Student: How does a small protein grip a site where greasy side chains lie among charged ones? The target is a TerB family tellurite resistance protein from Cytophagales, possibly a single domain of it, and the binder is a helical minibinder of 76 residues.

Target sequence: MKSSNPYIFLFTLCLTLYWSTNLVAQQAIAVDYEKAKTQLQRERERIFIDALQLSITQATVFHPIYVQFNQEKRVLDDMLISLFISYGSNYHQLNEKVMGDFVKQSEEYQRKELAVRKKYYKIISKAISVETGSQFYEVDDFISTSLRLSVLTGLPFTGRISKEQLGQ

Starting binder: MDKKFAKKVVKNGKKIVRNDKINDKMMMALIKQFAKTSKILKSYAKPNPKSKKFIKSIQRLMLAFLDYIDKKLDKL

Co-folded model of the target and the binder:
């Protein structure tokens, strides 16, 4: 009975406090992630509302279509981010398989991104007008091009390899 | 794609303890490239007020996207 109950109790208490602190930190990260996700959705929607200059009636029709569109765009945004993260995590171990997988994933992203844009061009054209659908298509294309340019030009893999861009 | 990437993220998560400096360098490089793109877009906006408003909204979206990337990296 010389195993110290105070030592066991203190050790158990420390482990409990450690686990509790980690759970609170994970909850804070999850809340911040959800806030960032919501803010991205809001900023994108604002661009479309302002750029399309919808009437009140047209905006009422557009909003539920936009909600569906945004759900698909979030998947595409995550695919683009995944390309960036995957490349940055593996850039010092580039081999034929890693480079081939990156090209394949990049092609899949671009194919799906175009398919989503075409799908919602058709939906918006039928629900509102071809003019509005065409304006939506151009705005989405501009946004996606701006984001893709910013993300992909930072990658040393694609022929813009530069220690200056990563080391600066 | 998501499943294959998810498995890679878990494996790289165990490396992140060693590679915190790489993630910071990646994020700084990304911020720098977004700033360059933002500057180019700003020069495009100079001709008129409607272009200026639109370009500002794109810049706000770009900041929101950077924040989303940063928070996604924090979960890894």
């Amino acid at each position: 009975m010389k195993s110290s109950n105070p030592y066991i109790f203190l050790f158990t208490l420390c482990l409990t406090l450690y686990w509790s602190t980690n759970l609170v930190a994970q909850q804070a990260i999850a809340v911040d992630y959800e806030k960032a996700k919501t803010q991205l959705q809001r900023e994108r929607e604002r661009i479309f509302i302002d750029a399309l200059q919808l009437s009140i009636t047209q905006a009422t029709v557009f909003h539920p279509i936009y909600v569906q569109f945004n759900q698909e765009k979030r998947v595409l945004d995550d695919m683009l981010i995944s390309l960036f993260i995957s490349y940055g995590s593996n850039y010092h171990q580039l081999n034929e398989k890693v480079m081939g997988d990156f090209v394949k994933q990049s092609e899949e992203y671009q194919r799906k991104e175009l398919a989503v844009r075409k799908k919602y061009y058709k939906i918006i054209s039928k629900a509102i007008s071809v003019e509005t659908g065409s304006q939506f298509y151009e705005v989405d294309d501009f946004i996606s091009t701006s984001l893709r340019l910013s993300v992909l030009t930072g990658l040393p893999f694609t022929g813009r390899i530069s220690k200056e861009q990563l080391g600066q | 794609m998501d499943k294959k990437f998810a498995k890679k993220v878990v494996k790289n998560g165990k490396k992140i303890v060693r590679n915190d400096k790489i993630n910071d360098k990646m994020m700084m490089a990304l911020i720098k490239q977004f700033a360059k793109t933002s500057k180019i877009l700003k020069s495009y906006a100079k001709p008129n007020p409607k272009s200026k408003k639109f370009i500002k909204s794109i810049q706000r979206l770009m900041l929101a996207f950077l924040d989303y990337i940063d928070k996604k990296l924090d979960k890894l």

Tutor: It has to cover nonpolar surface without burying unpaired charges. At the start, binder helix 4 does much of this. Its Leu61 and Phe65 meet target residues including Leu40, Ile81 and Leu147, while its Arg60 and Lys72 form salt bridges with target Glu43 and Asp78. All structures and effects here come from computer predictions of the interface, not from measurements. Each round makes substitutions in the reference, the best binder so far.

Student: What happens in round 1, with Ala29 to Gln, Lys50 to Leu, Leu61 to Ile and Phe65 to Gln?

Tutor: The set is predicted to impair binding severely, and the reference stays. The model cannot place this variant reliably. In the reference, binder Leu61 nestles among target Leu40, Ile47 and Ile143, with Phe65 beside it. Branching the first near the backbone and making the second polar could spoil that cluster, but no substitution is isolated.

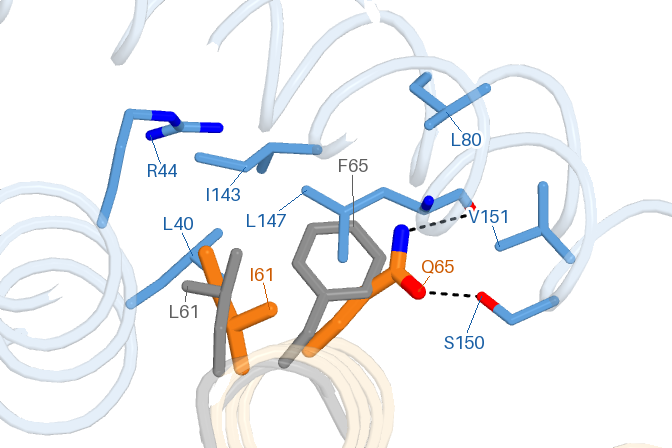
Binder Leu61 to Ile and Phe65 to Gln near target Leu40, Ile143 and Leu147, with old side chains gray, new ones orange and target residues blue. Here and below, any dashes link polar atoms that lie close in one sampled model; the text goes by what most predictions agree on, which may be fewer bonds.

Student: And round 2, Met1 to Ile?

Tutor: Predicted binding is essentially unchanged, so Met stays. Neither side chain makes lasting contact with the target from this terminal position.

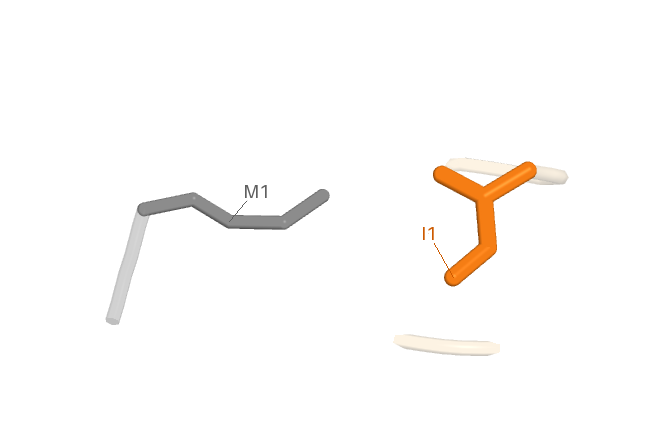
Binder Met1 to Ile, with the old binder overlaid on the new pose and no target residue close enough to draw.

Student: Round 3 changes Phe5 to His. What follows?

Tutor: The variant is about as likely to bind, by the model, and Phe is retained. In this pose neither ring, on binder helix 1, engages the target, which probably makes the added polarity harmless.

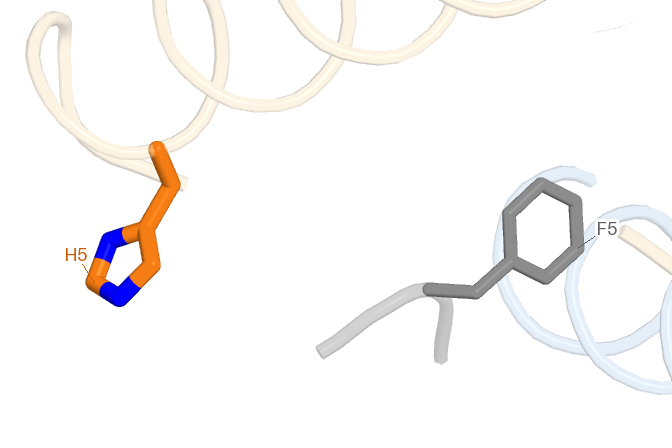
Binder Phe5 to His, with the old binder overlaid on the new pose and no target residue within drawing range.

Student: How about Met62 to Phe in round 4?

Tutor: It is predicted to improve binding and becomes the reference. On binder helix 4, Met only grazes target Leu147 and Ser150, whereas Phe rests against Ser146 and Leu147. The binder also repositions: its Met26 and Leu30 leave target Phe84, and its Ile31 and Phe34 reach target Phe142. The gain may owe as much to this rearrangement as to the ring itself.

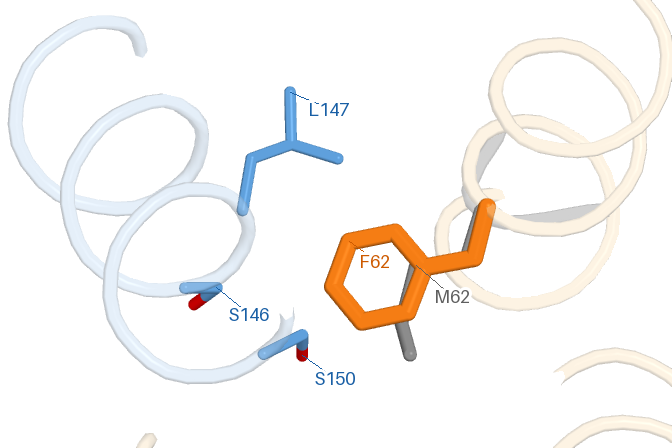
Binder Met62 to Phe beside target Ser146, Leu147 and Ser150.

Student: What does Tyr44 to Trp do in round 5?

Tutor: It is predicted to diminish binding and is dropped. From binder helix 3, Trp presses on target Ala51, which Tyr only brushes. Elsewhere, binder Tyr68 loses a hydrogen bond to target Tyr33 while binder Lys72 gains one to target Ser82. These contacts do not clearly explain the decline.

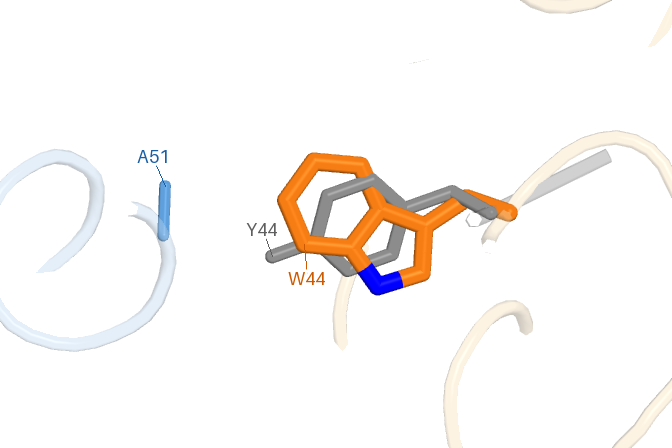
Binder Tyr44 to Trp beside target Ala51.

Student: And Ile40 to Val, in round 6?

Tutor: Predicted binding holds level, and the reference stands. Also on binder helix 3, the shorter Val keeps target Glu138 and Val139 but lets go of Ala51 and Gln135, contacts that seem dispensable.

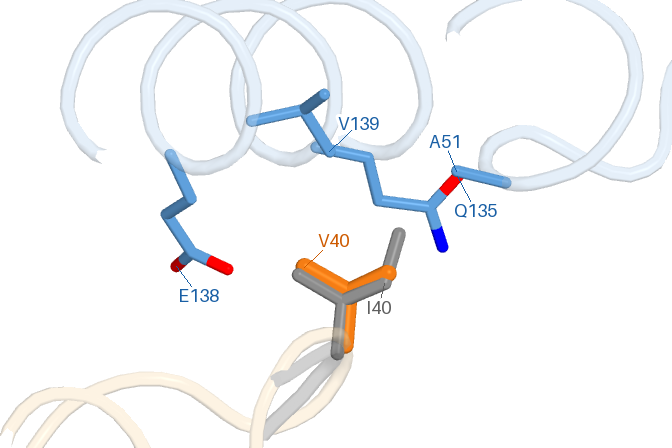
Binder Ile40 to Val with target Ala51, Gln135, Glu138 and Val139.

Student: Round 7 combines Val9 to Ile, Gly13 to Ala, Ile40 to Val and Lys75 to Leu. How does it fare?

Tutor: This variant is more likely to bind, by the model, and all four carry forward. Binder helix 1 now lies along the target. Position 9 trades target Phe84 for Gly154 and Leu155, Ala13 lightly meets target Thr153 and Gly154, and binder Phe5 reaches target His92 and Pro156. Ala also favors a helix more than Gly does. On binder helix 4, Leu75 keeps target Tyr33 and adds Ile29, a natural nonpolar partner. Binder Val40 touches target Ala51 and Val139. Since that substitution does little alone, the other three probably matter more, though I cannot divide the credit.

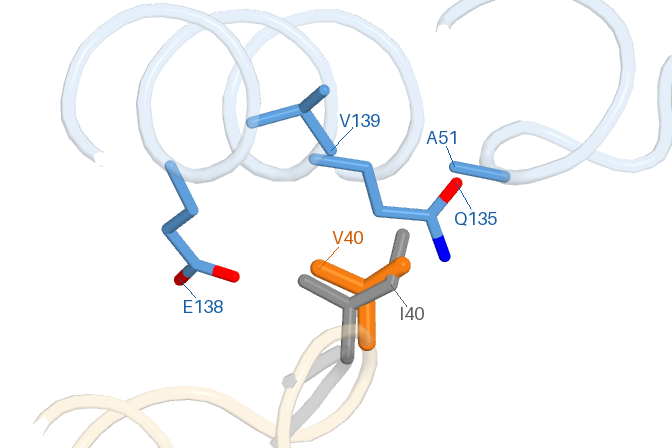
Binder Ile40 to Val in round 7, with target Ala51, Gln135, Glu138 and Val139.

Student: Round 8 takes Phe62 back to Met. What is the result?

Tutor: The reversal is predicted to boost binding, giving a new reference. Met keeps target Ser146 and Ser150 but gives up Leu147. Binder Ala6, Ser57 and Leu66 gain contacts with target Gly88, Ile47 and Ser150, respectively. Perhaps a flexible chain lets the helices settle better now that helix 1 is engaged. Given round 4, the preference here evidently depends on the rest of the binder.

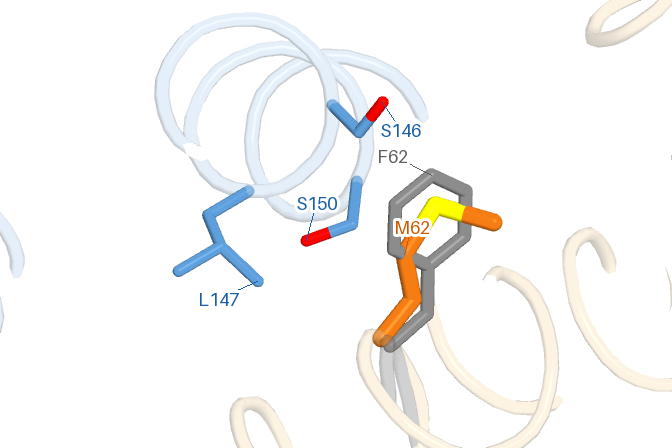
Binder Phe62 to Met beside target Ser146, Leu147 and Ser150.

Student: What about round 9, Phe5 to Ile?

Tutor: It has little predicted effect on binding, and Phe remains. Ile still covers target Gly88, Tyr91 and His92, missing only Pro156. An aromatic ring appears unnecessary for this patch.

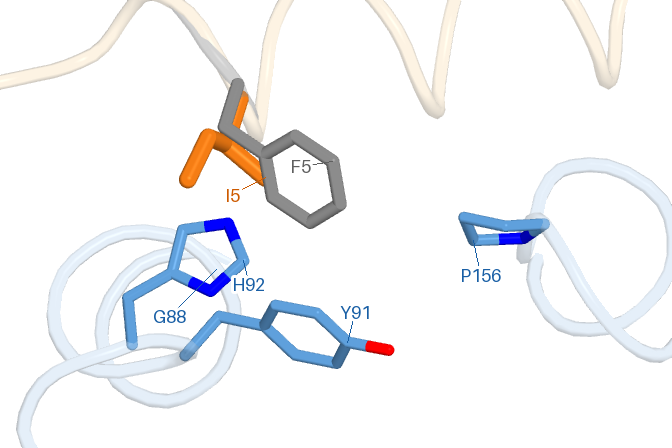
Binder Phe5 to Ile with target Gly88, Tyr91, His92 and Pro156.

Student: In round 10 we have Tyr44 to His, Phe54 to Gln, Ala64 to Ser and Leu73 to Ala. What happens?

Tutor: The design is far less likely to bind, by the model, and is discarded. Binder position 54 loses target Phe142, position 73 nearly loses target Ile85, and His44 drops the faint contacts of Tyr. Ser64 keeps target Gln39 and Leu40. Stripping nonpolar cover from several places is a plausible cause, with no single culprit established.

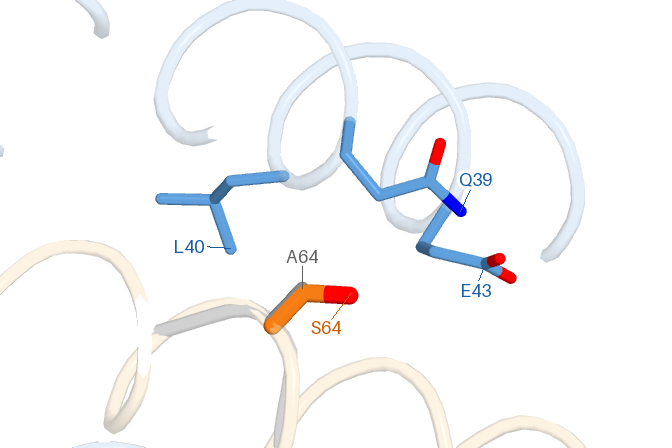
Binder Ala64 to Ser near target Gln39, Leu40 and Glu43.

Student: And Ala13 to Gln, in round 11?

Tutor: That is predicted to impair binding sharply, so Ala stays. Ala sits close to target Ser150, Val151, Thr153 and Gly154, while Gln holds none of them. Binder Phe5 leaves target Tyr91 and His92, and binder Met26 and Leu30 return to target Phe84, as in the starting design. I infer that the docked helix 1 leaves too little room for a long polar chain.

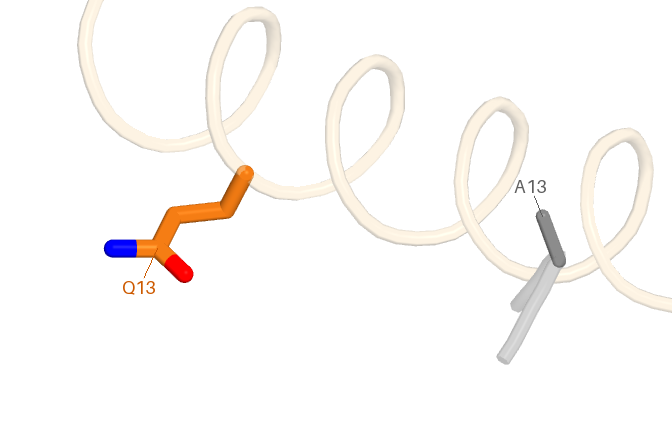
Binder Ala13 to Gln, with the old binder overlaid on the new pose and no target residue near enough to show.

Student: Round 12 brings Phe5 to Asp, Ala13 to Asp, Lys25 to Arg and Phe65 to Leu. What comes of it?

Tutor: Together they are predicted to diminish binding greatly, and none is kept. The binder moves again. Its Asp5 loses the patch around target Tyr91, while Asp13 and Arg25 only skim target Tyr18 and His92, respectively. Binder Leu65 keeps target Leu40, Ile81 and Leu147 but misses Leu80, Phe84 and Val151. Burying carboxylates is costly, which may drive helix 1 away, although the four effects cannot be separated.

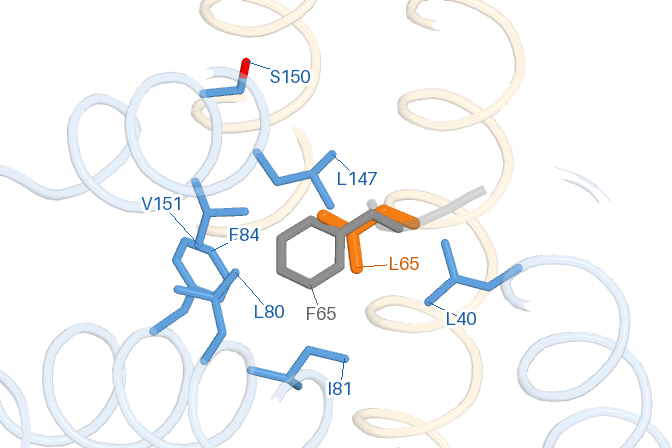
Binder Phe65 to Leu among target Leu40, Leu80, Ile81, Phe84, Leu147 and Val151.

Student: How does round 13 go, with Ala6 to Val, Ile9 to Val, Asn23 to Leu and Leu41 to Met?

Tutor: Binding is predicted to stay much the same, as does the reference. Binder Val6 adds target Ile85 to Gly88, and Val9 keeps target Gly154 and Leu155. Binder Met41 retains target Phe142 but not Glu138, and position 23 remains out of contact. The contacting positions stay nonpolar, which may explain the tolerance.

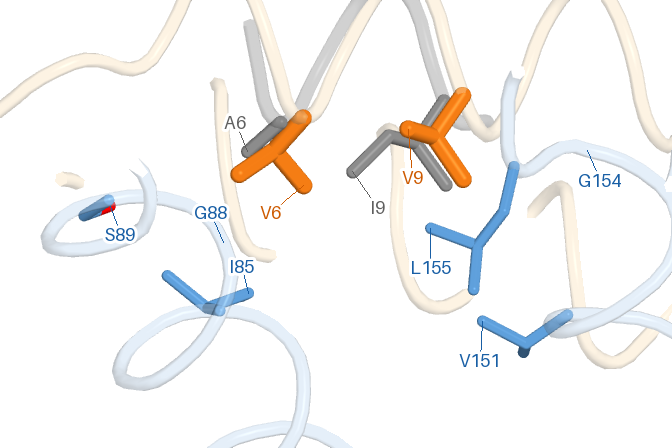
Binder Ala6 to Val and Ile9 to Val near target Ile85, Gly88, Gly154 and Leu155.

Student: What of Lys3 to Ser in round 14?

Tutor: By the model, it is much less likely to bind, so Lys is kept. Lys only grazes target Ser89, and Ser makes no lasting contact. Yet binder Phe5 comes off target Tyr91 and His92, and binder Met26 and Leu30 return to target Phe84. That faint lost contact does not explain so large an effect, though the placement of helix 1 may be fragile.

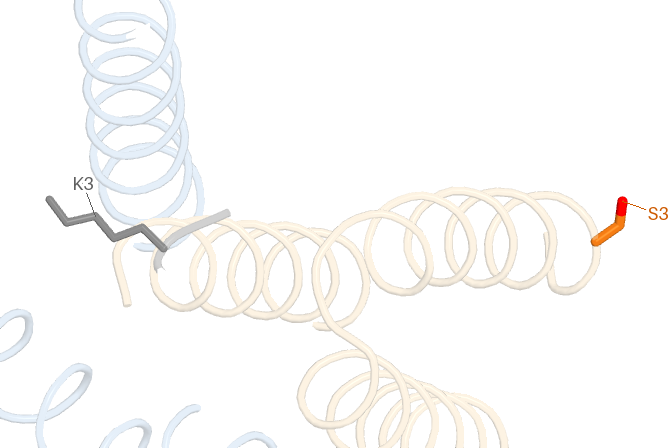
Binder Lys3 to Ser, with the old binder overlaid on the new pose and no target residue close enough to appear.

Student: And round 15, Tyr68 to Val?

Tutor: The model predicts no real change in binding, and Tyr stays. On binder helix 4, Val loses target Asp77 and the hydrogen bond to Asp78, but still meets Tyr33, Ala36, Lys37, Leu40 and Ile81. Binder Ile9, Val10 and Ile69 gain target Phe84 as Phe65 releases it. The hydrogen bond seems expendable, perhaps offset by this repacking.

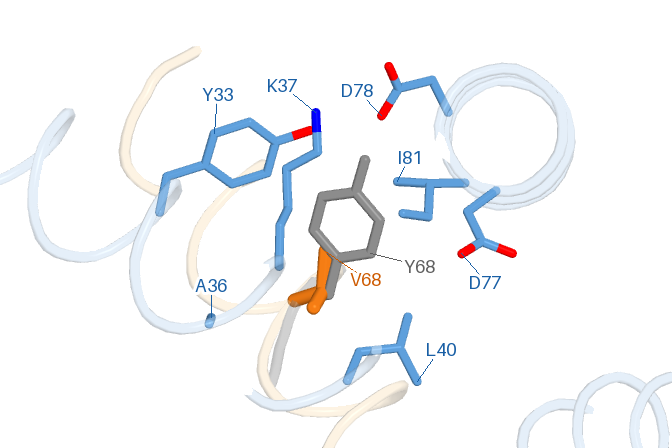
Binder Tyr68 to Val with target Tyr33, Ala36, Lys37, Leu40, Asp77, Asp78 and Ile81.

Student: Round 16 has Ala64 to Phe, Phe65 to Met, Leu66 to Trp and Leu75 to Phe. What is predicted?

Tutor: The variant is about equally likely to bind, by the model, and is not adopted. Binder Met65 keeps only target Leu147 and Val151. However, Trp66 adds target Phe84 and Gly154 and hydrogen-bonds to Ser150, while binder Phe64 and Phe75 add target Glu43 and Ala30, respectively. Larger neighbors may compensate for the missing ring at 65.

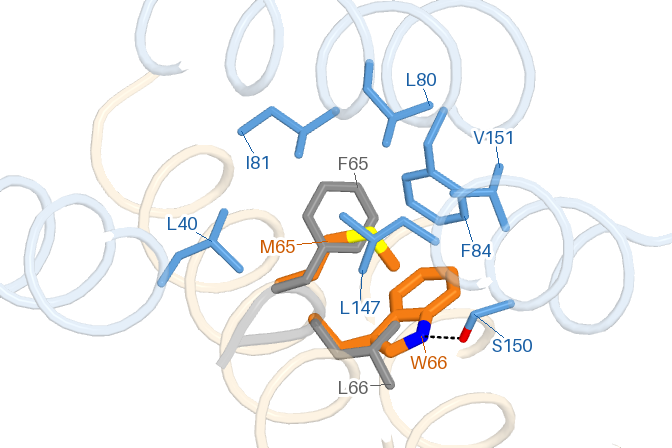
Binder Phe65 to Met and Leu66 to Trp near target Phe84, Leu147, Ser150 and Val151.

Student: What about round 17, with Ile9 to Thr, Met26 to Trp, Leu41 to Tyr and Phe54 to Asp?

Tutor: These are predicted to impair binding, and the reference holds. Binder Thr9 keeps its partners and adds target Phe84, Trp26 loses target Leu149, and Tyr41 trades target Glu138 for Val139. Binder Asp54 abandons target Phe142. As in round 10, a polar residue at 54 accompanies a decline, which is suggestive, but neither round isolates it.

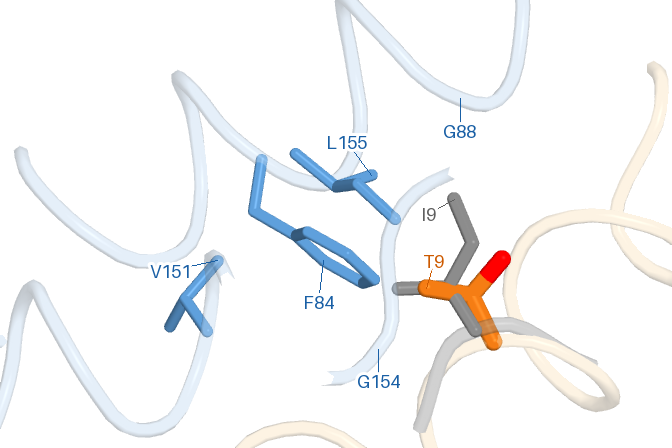
Binder Ile9 to Thr with target Phe84, Gly88, Val151, Gly154 and Leu155.

Student: Which design is best overall?

Tutor: The one from round 8. It differs from the start by Val9 to Ile, Gly13 to Ala, Ile40 to Val and Lys75 to Leu. Its interface is modelled confidently, and it is far more likely to bind than the starting design, by the model.

Final binder: MDKKFAKKIVKNAKKIVRNDKINDKMMMALIKQFAKTSKVLKSYAKPNPKSKKFIKSIQRLMLAFLDYIDKKLDLL

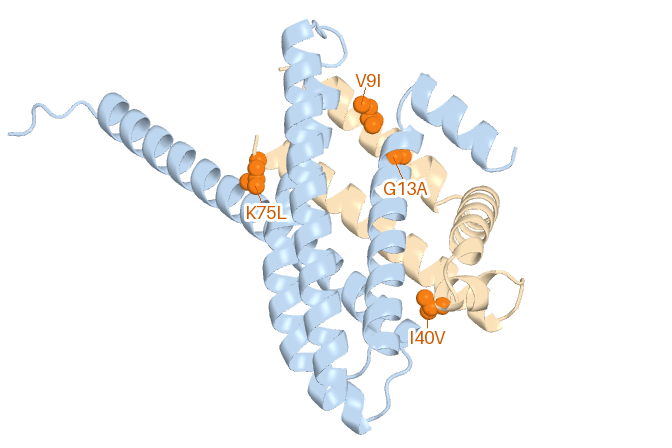
The whole final complex, with the target pale blue, the binder pale orange and side chains that differ from the start as orange spheres.

Student: So what does this target want from a binder?

Tutor: The predictions favor broad nonpolar coverage, centered on binder helix 4. There, Leu61 and Phe65 fill the surface around target Leu40, Ile81 and Leu147, with flexible Met preferred at 62 once helix 1 is docked. Binder Phe34, Leu41, Phe54 and Ile58 surround target Phe142, and binder Leu75 covers target Ile29 and Tyr33. At the margins, binder Lys53, Arg60 and Lys72 pair with target Asp50, Glu43 and Asp78, though their value is untested.

On binder helix 1, the predictions favor nonpolar residues at 5 and 9, a small Ala at 13 and, for unclear reasons, Lys at 3. Positions 40 and 68 tolerate Val. They disfavor Gln at 13, Ser at 3 and Trp at 44. On the weaker evidence of combined substitutions, they also argue against Asp at 5 or 13 and polar residues at 54 or 65.